# Reading the substitutions in a nanobody designed against a ThiS family protein

The starting design was a nanobody (VHH) with an acidic, aromatic-rich CDR3, and modelling could not place it reliably on its target, a bacterial ThiS family protein. Every structure and every effect on binding described here was computed rather than measured.

Target sequence: MPTVHFTANLQRHVACPTTTVEGATVGEVLAAVFDQNPRLRGYVLDEQGAVRKHMNVFVDGQQIRDRVGLGDAVTPASEIYVIQALSGG

Starting nanobody: QWQLVESGGGLVQAGGSLRLSCTASGFTFSFVLKAWYRQTAGNEREWVAFIEEDGGTIYAKSVKGRFTISRDNAKNTVYLQMNSLKPEDTAVYYCATFDYDEDEDDFDFYWGQGTPVTVSS

Predicted complex (target, then binder):
């Protein structure tokens, strides 16, 4: 099962411990995370279901390419990082 | 103009240590996420470590426990302390940051020139 990690910045606003879930795409993985942690969804996705402008998602160290459809492939060994990027000024 | 400049790479024997440095000029490093990536010939760059603006650190599985990312905000510099080096760590190491681009409503990645590291067996 892929492992999902969250940055410390996001954890200040909502409890989101590292977790493992089933899924073959970023979208499936995130949906499984939100099913168990519904408050997290609004911090990560916008009202249209796309990754929020200030959020970034990495799969095995690579930024995802499909921020709207969330179709990037995920394997059972994948490490997924959800990072709240804050602008430098 | 801003830029990122890496240094500290070189040749080292397996089991040895190196400390890489990356200094930003033209912008302030302290308010952005900072990263180290590495790349071997013929492969995509792979993530090594992040350090967040508040000091939180995140490591790739392959380097956790051996590498330490740190920063010196007064010197506008991020470091990668690499211990217990293995031949598999041989790569060009890149300093990177990414920032939110208001005009594109997306993230721009900024890379240094890279510093080569060779770990001999």
């Amino acid at each position: 099962m892929p492992t999902v990690h969250f940055t410390a910045n996001l954890q200040r606003h909502v409890a989101c411990p590292t977790t493992t879930v089933e899924g073959a795409t970023v979208g499936e993985v995130l949906a499984a995370v939100f099913d168990q942690n519904p408050r997290l969804r609004g911090y990560v996705l916008d009202e249209q279901g796309a990754v929020r402008k200030h959020m970034n998602v990495f799969v095995d160290g690579q930024q995802i390419r499909d921020r709207v459809g969330l179709g990037d492939a995920v394997t059972p060994a994948s490490e997924i990082y959800v990072i709240q990027a804050l602008s430098g000024g | 103009q801003w830029q990122l400049v890496e240094s500290g790479g070189g040749l080292v024997q397996a089991g040895g240590s190196l400390r890489l440095s990356c200094t930003a000029s033209g912008f302030t490093f302290s308010f952005v996420l900072k990263a180290w990536y590495r790349q071997t010939a013929g492969n995509e760059r792979e993530w090594v470590a992040f350090i967040e603006e508040d000091g939180g650190t995140i490591y790739a599985k392959s380097v956790k426990g051996r590498f330490t990312i740190s920063r010196d905000n007064a010197k506008n510099t991020v470091y990668l302390q690499m211990n217990s080096l293995k031949p598999e760590d041989t790569a060009v190491y890149y300093c990177a940051t990414f920032d939110y681009d208001e005009d594109e409503d997306d993230f721009d990645f900024y890379w240094g020139q890279g510093t080569p590291v060779t770990v001999s067996s």

Numbering runs sequentially along each chain and follows no antibody scheme. All substitutions were in the binder, and each mutant was built on and compared with the current lead, the best design up to that point.

## Val32Leu/Asp99Thr/Tyr100Asp/Asp106Leu

With Val32Leu/Asp99Thr/Tyr100Asp/Asp106Leu, predicted affinity stayed about level with the starting design. The set enlarged a CDR1 side chain and redistributed the acids in CDR3. Neither version had a dependable pose, so there were no contacts to compare, and the start remained the current lead.

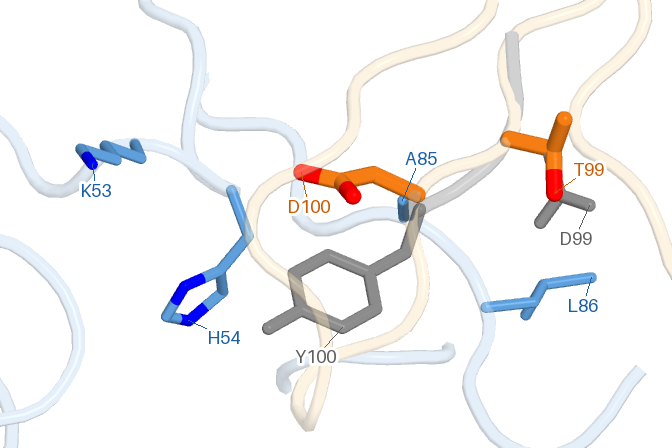
Tyr100Asp and Asp99Thr near target Lys53, His54, Ala85 and Leu86, with the old binder laid onto the new pose, old side chains gray, new ones orange and target residues blue. In every panel, a dashed line is a polar contact in that particular model; the text follows the consensus of the predictions, so the two can differ.

## Phe50Ile

The Phe50Ile mutant was classed as affinity-reducing in the prediction and was dropped. It replaced a flat CDR2 ring with a smaller, branched side chain. Lost aromatic surface may have mattered, but the docking was too uncertain to tell.

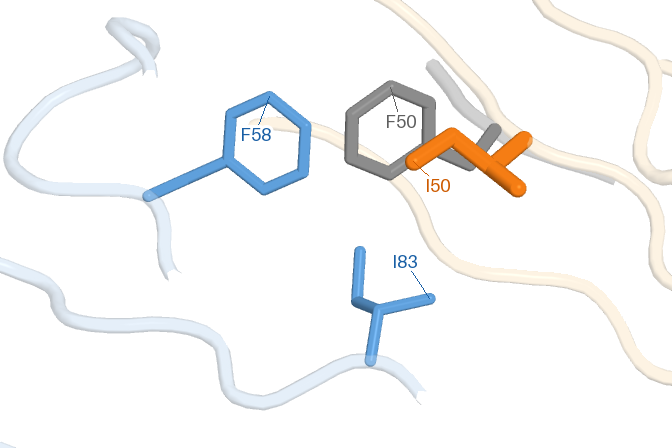
Phe50Ile beside target Phe58 and Ile83.

## Ile58Asn/Asp105Ile/Phe107Tyr/Phe109Thr

Carrying Ile58Asn/Asp105Ile/Phe107Tyr/Phe109Thr, the nanobody was predicted to bind much like the current lead. Three hydrophobic positions across CDR2 and CDR3 became more polar, while a CDR3 acid became hydrophobic. No clear binding mode emerged, and the set was not kept.

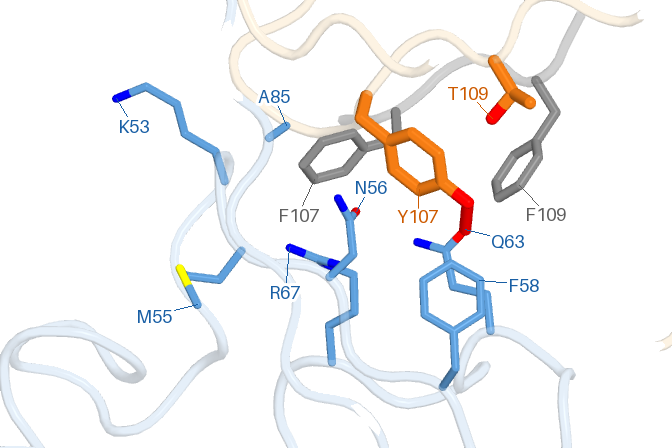
Phe107Tyr and Phe109Thr among target residues including Lys53, Asn56, Phe58 and Gln63.

## Phe98Arg

Phe98Arg made the modelled binder less sticky toward the target and was discarded. A long, cationic side chain replaced a CDR3 ring. Such a charge would be costly to bury, although without a trustworthy pose that explanation remained a guess.

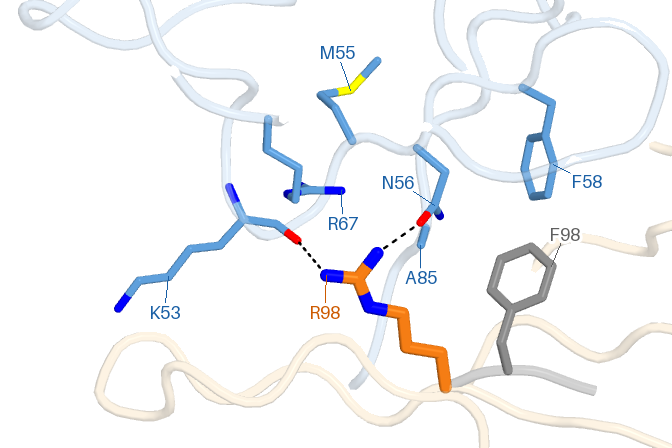
Phe98Arg with target Lys53, Met55, Asn56, Phe58, Arg67 and Ala85.

## Phe98Leu

With Phe98Leu, predicted affinity improved, and this mutant became the current lead. The nanobody now adopted a well-defined pose, with its Leu98 resting against target Phe58.

Leucine stayed hydrophobic while shedding the rigid ring. Taken together with the arginine result, this suggested that the position suited a nonpolar side chain of moderate size.

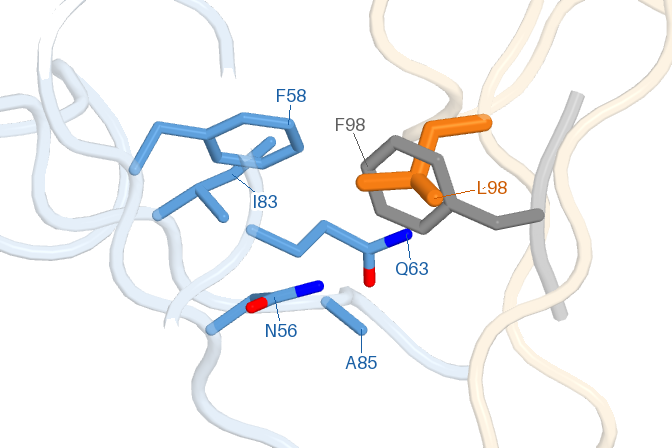
Phe98Leu with target Phe58 and nearby Asn56, Gln63, Ile83 and Ala85.

## Phe31Met/Ile58Ser/Tyr100His

The prediction classed Phe31Met/Ile58Ser/Tyr100His as strongly affinity-reducing. In the current lead, binder Ile58 lay against target His5 and Tyr81, and binder Tyr100 against target Lys53, His54 and Ala85. Binder Phe31 had no consistent partner.

The mutant lost its defined pose and was rejected. Serine and histidine plausibly removed packing surface at separate patches, but no single substitution could be blamed.

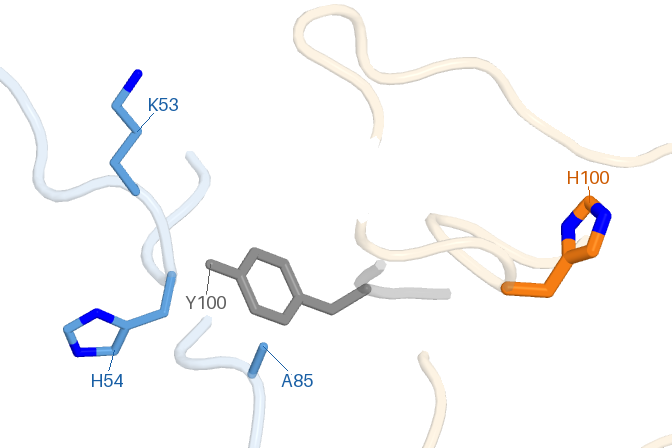
Tyr100His near target Lys53, His54 and Ala85, with the mutant laid onto the earlier design's pose.

## Asp54Glu

Carrying Asp54Glu, the nanobody was predicted to bind better than the current lead, which it replaced. The CDR2 aspartate had touched target Ala8. Glutamate kept that contact and added a salt bridge to target Arg12 in the same helical region, probably because the extra methylene brought the charge within reach.

Elsewhere, binder Lys61 came against target Glu79, and binder Glu102 gained a hydrogen bond to the backbone of target Gly88.

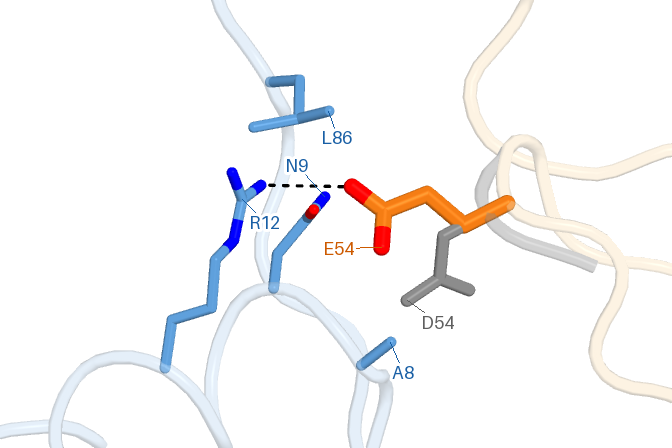
Asp54Glu with target Ala8, Asn9, Arg12 and Leu86.

## Tyr59Trp/Asp105Ser/Phe109Trp

Tyr59Trp/Asp105Ser/Phe109Trp left the modelled binder about as sticky as before and was not adopted. Binder Tyr59 had only grazed target Glu79, and tryptophan there found no lasting contact. In CDR3, Ser105 still met target Lys53, and Trp109 still met target Phe58. The larger rings thus picked up no new partners.

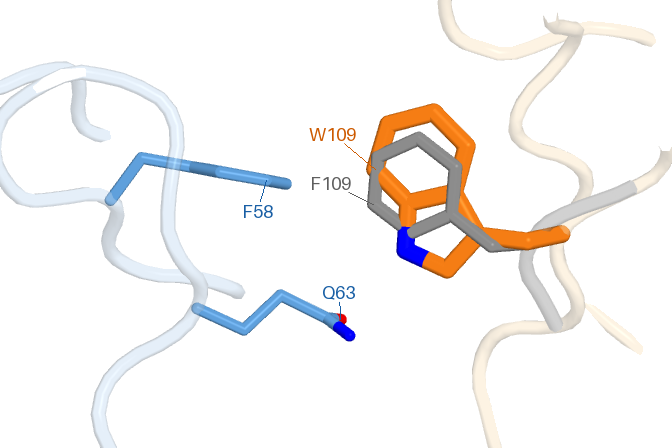
Phe109Trp beside target Phe58 and Gln63.

## Phe50Asp/Glu52Arg/Tyr59Arg/Glu102Ile

With Phe50Asp/Glu52Arg/Tyr59Arg/Glu102Ile, predicted affinity fell far below that of the current lead. Binder Phe50 had covered target Phe58, Gly61 and Tyr81. Binder Glu52 had sat against target Thr7 and hydrogen-bonded to target Tyr81 and the Ala8 backbone. Binder Glu102 had hydrogen-bonded to the target's tail at Ser87 and Gly88, whereas binder Tyr59 was peripheral.

The mutant could no longer be placed reliably and was dropped. Putting a carboxylate on an aromatic patch and reversing the charge of a hydrogen-bond acceptor were both likely liabilities, though neither was tested alone.

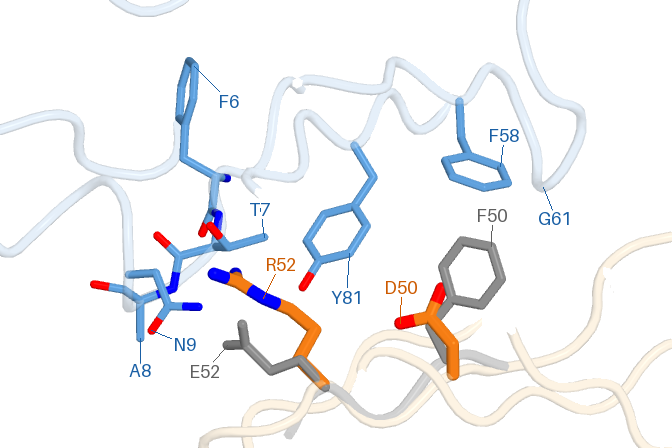
Glu52Arg and Phe50Asp near target Thr7, Ala8, Phe58 and Tyr81, with the mutant laid onto the earlier design's pose.

## Phe29His/Lys34Arg/Asp105Glu/Phe109Met

Phe29His/Lys34Arg/Asp105Glu/Phe109Met was computed to be affinity-enhancing, and all four substitutions entered the current lead. The two CDR1 positions had no persistent target contact before or after. In CDR3, Glu105 kept the aspartate's packing against target Lys53 and added a salt bridge to it, while Met109 took over the ring's contact with target Phe58.

The longer acid offered a tempting explanation, but a better fit from flexible methionine or indirect CDR1 effects could also have contributed.

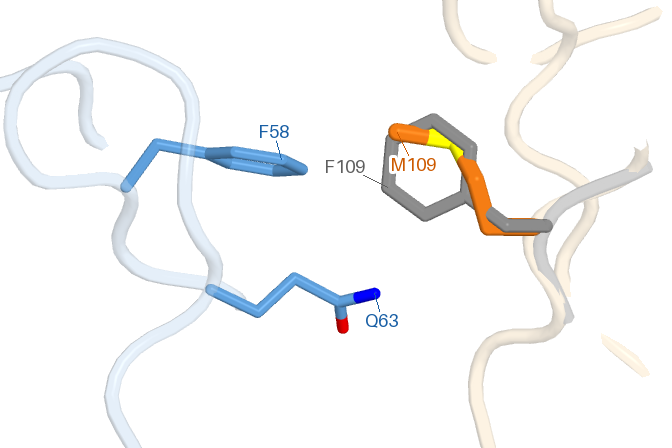
Phe109Met beside target Phe58 and Gln63.

## Leu33Gln

Carrying Leu33Gln, the nanobody was predicted to bind far worse than the current lead. This CDR1 leucine had rested on target Tyr81 and Ile83, along a strand, and with glutamine the pose became uncertain. A polar amide probably could not recover the cost of shedding water on that hydrophobic surface. Leucine stayed.

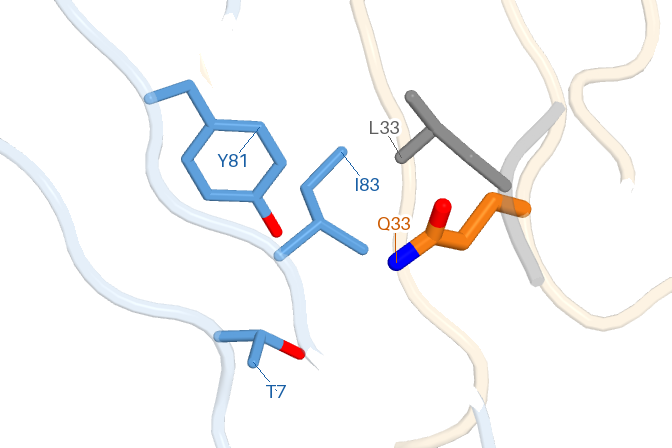
Leu33Gln near target Thr7, Tyr81 and Ile83, with the mutant laid onto the earlier design's pose.

## Ser30His

Ser30His made the modelled binder neither appreciably more nor less sticky and was not kept. The CDR1 serine had hydrogen-bonded to the backbone of target Gly89, whereas histidine made no stable contact. That bond to the target's last residue appeared dispensable, perhaps because chain ends tend to be mobile.

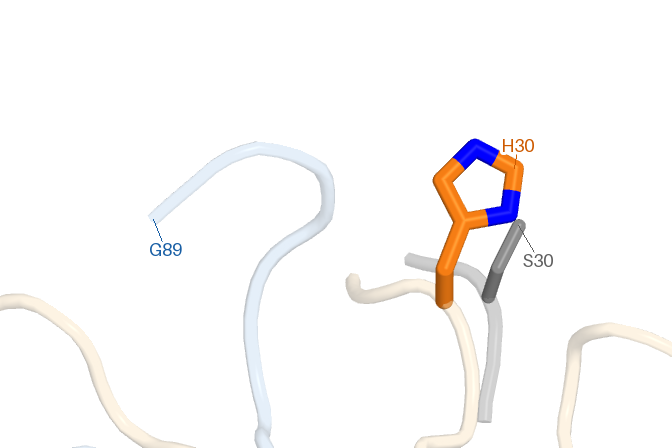
Ser30His with target Gly89.

## Ser30Pro/Glu52Asp/Asp99Thr

With Ser30Pro/Glu52Asp/Asp99Thr, predicted affinity rose, and the mutant became the current lead. Binder Pro30 gave up the bond to target Gly89. Binder Asp52 kept the contact with target Thr7 and the bond to the Ala8 backbone, but lost the bond to target Tyr81. Binder position 99 had no regular partner in either form, and binder Glu54 gained contact with target Asn9.

These contacts did not readily explain the gain. Loop stiffening by proline or reduced charge crowding in CDR3 were possibilities.

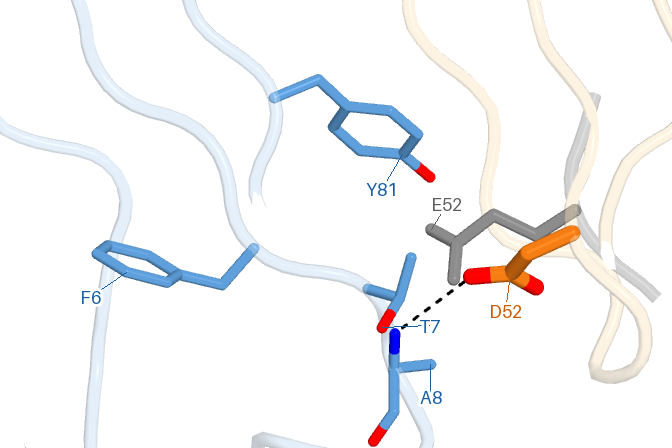
Glu52Asp with target Phe6, Thr7, Ala8 and Tyr81.

## Leu33Tyr/Phe50Tyr/Glu54Ala

Leu33Tyr/Phe50Tyr/Glu54Ala came out as affinity-reducing in the prediction and was rejected. Binder Tyr33 kept target Phe58 and Ile83 but lost Tyr81, while binder Tyr50 kept target Tyr81 but lost Phe58 and Gly61. Binder Ala54 merely brushed target Ala8 and Asn9, with no salt bridge to Arg12, and binder Asp52 slipped off target Thr7.

Both the hydrophobic packing and the grip on the helix had thinned, so either could have accounted for the decline.

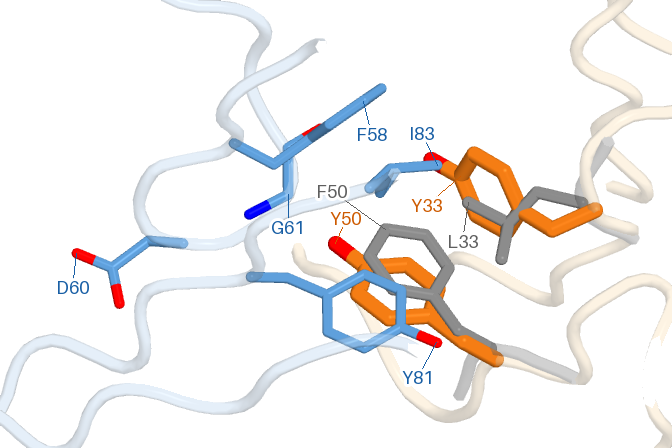
Leu33Tyr and Phe50Tyr with target Phe58, Asp60, Gly61, Tyr81 and Ile83.

## Ile58Val

Carrying Ile58Val, the nanobody was expected to bind like the current lead, which stayed unchanged. Valine, one carbon smaller, still reached target His5 and Tyr81 from CDR2. Binder Asp52 lost its contact with target Thr7, and binder Lys61 lost a salt bridge to target Glu79, suggesting that neither interaction was decisive.

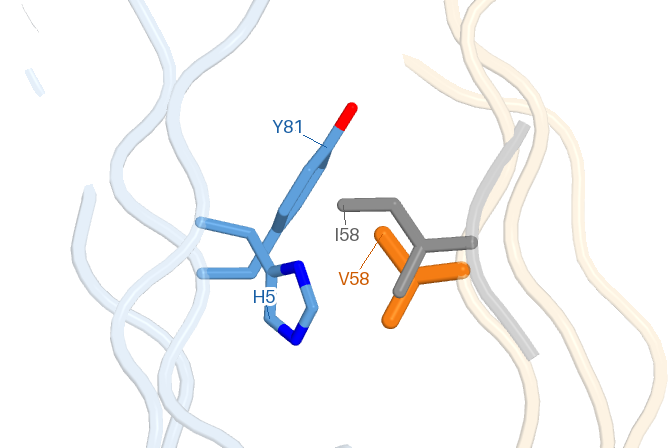
Ile58Val beside target His5 and Tyr81.

## Ile58Val/Tyr100Val/Glu105Met/Phe107His

Ile58Val/Tyr100Val/Glu105Met/Phe107His made the modelled binder far less sticky and was discarded. Binder Val58 and Met105 kept their predecessors' packing partners. Binder Val100, however, lost target Lys53 and His54 and scarcely reached Ala85.

Binder Phe107 had lain across target His54, Met55, Asn56 and Ala85. Histidine retained only the Asn56 packing, while hydrogen-bonding to target Asn56, Arg67 and the Lys53 backbone. Binder Asp52 also lost its bond to the target Ala8 backbone. The new hydrogen bonds apparently did not offset these combined losses.

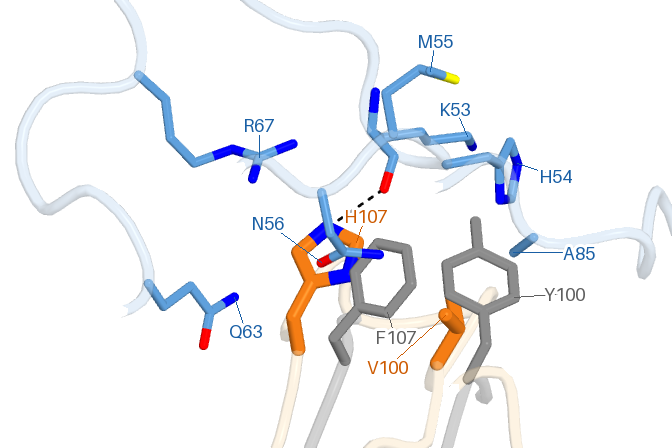
Phe107His and Tyr100Val among target residues including Lys53, His54, Asn56, Arg67 and Ala85.

## Tyr100Val

With Tyr100Val alone, predicted affinity dropped far below that of the current lead, so tyrosine stayed. Valine again left target Lys53 and His54 uncovered and only skimmed Ala85, probably because it was too short to span the patch.

This substitution was enough for a large loss, although that did not show its earlier companions to be harmless. Tyr100Asp had been tolerated within the first mutant, perhaps because there was then no settled interface to disrupt.

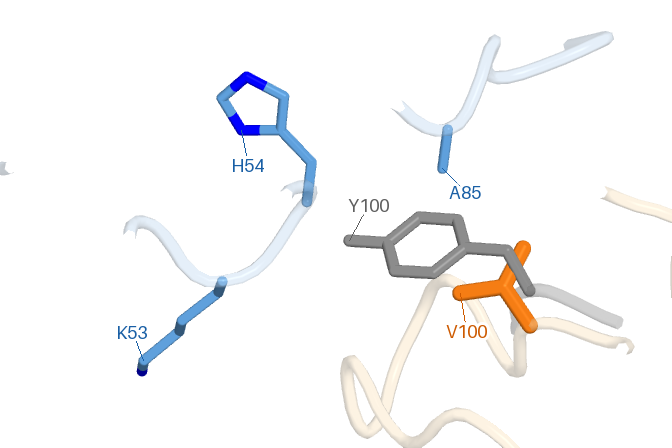
Tyr100Val with target Lys53, His54 and Ala85.

## The final design and what this target wants

The best design was the lead established by Ser30Pro/Glu52Asp/Asp99Thr, which also carried Phe98Leu, Asp54Glu and Phe29His/Lys34Arg/Asp105Glu/Phe109Met. It was predicted to bind far better than the start, through a confidently modelled interface.

Final nanobody: QWQLVESGGGLVQAGGSLRLSCTASGFTHPFVLRAWYRQTAGNEREWVAFIDEEGGTIYAKSVKGRFTISRDNAKNTVYLQMNSLKPEDTAVYYCATLTYDEDEEDFDMYWGQGTPVTVSS

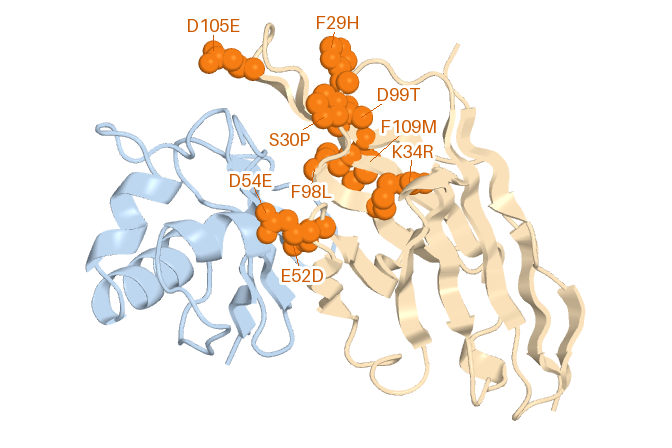
The whole final complex, with the target pale blue, the binder pale orange and side chains that differ from the start shown as orange spheres.

The predictions favored nonpolar cover for the target's strand residues Phe58, Tyr81 and Ile83, supplied by binder Leu33, Phe50, Leu98 and Met109, with isoleucine or valine at binder position 58. The nanobody framework helped alongside, with Tyr37 hydrogen-bonding to the target Gly61 backbone and Trp47 lying against target Asp60, Gly61 and Glu79. The target's loops around His54 and Ala85 were covered by the rings of binder Tyr100 and Phe107, with the firmer evidence for Tyr100.

Around that core, the predictions favored acids of suitable length. Binder Glu54 reached target Arg12, Asp52 bonded to the target Ala8 backbone, and Glu53 bonded to target Asn9. Binder Glu105 lay against target Lys53, though its salt bridge did not persist in the final model.

The modelled outcomes argued against glutamine at binder position 33, arginine at 98, and trading the rings at 50 or 100 for smaller branched side chains. Overall, they favored preserving the hydrophobic contacts and refining the fit through modest changes in side-chain shape and reach.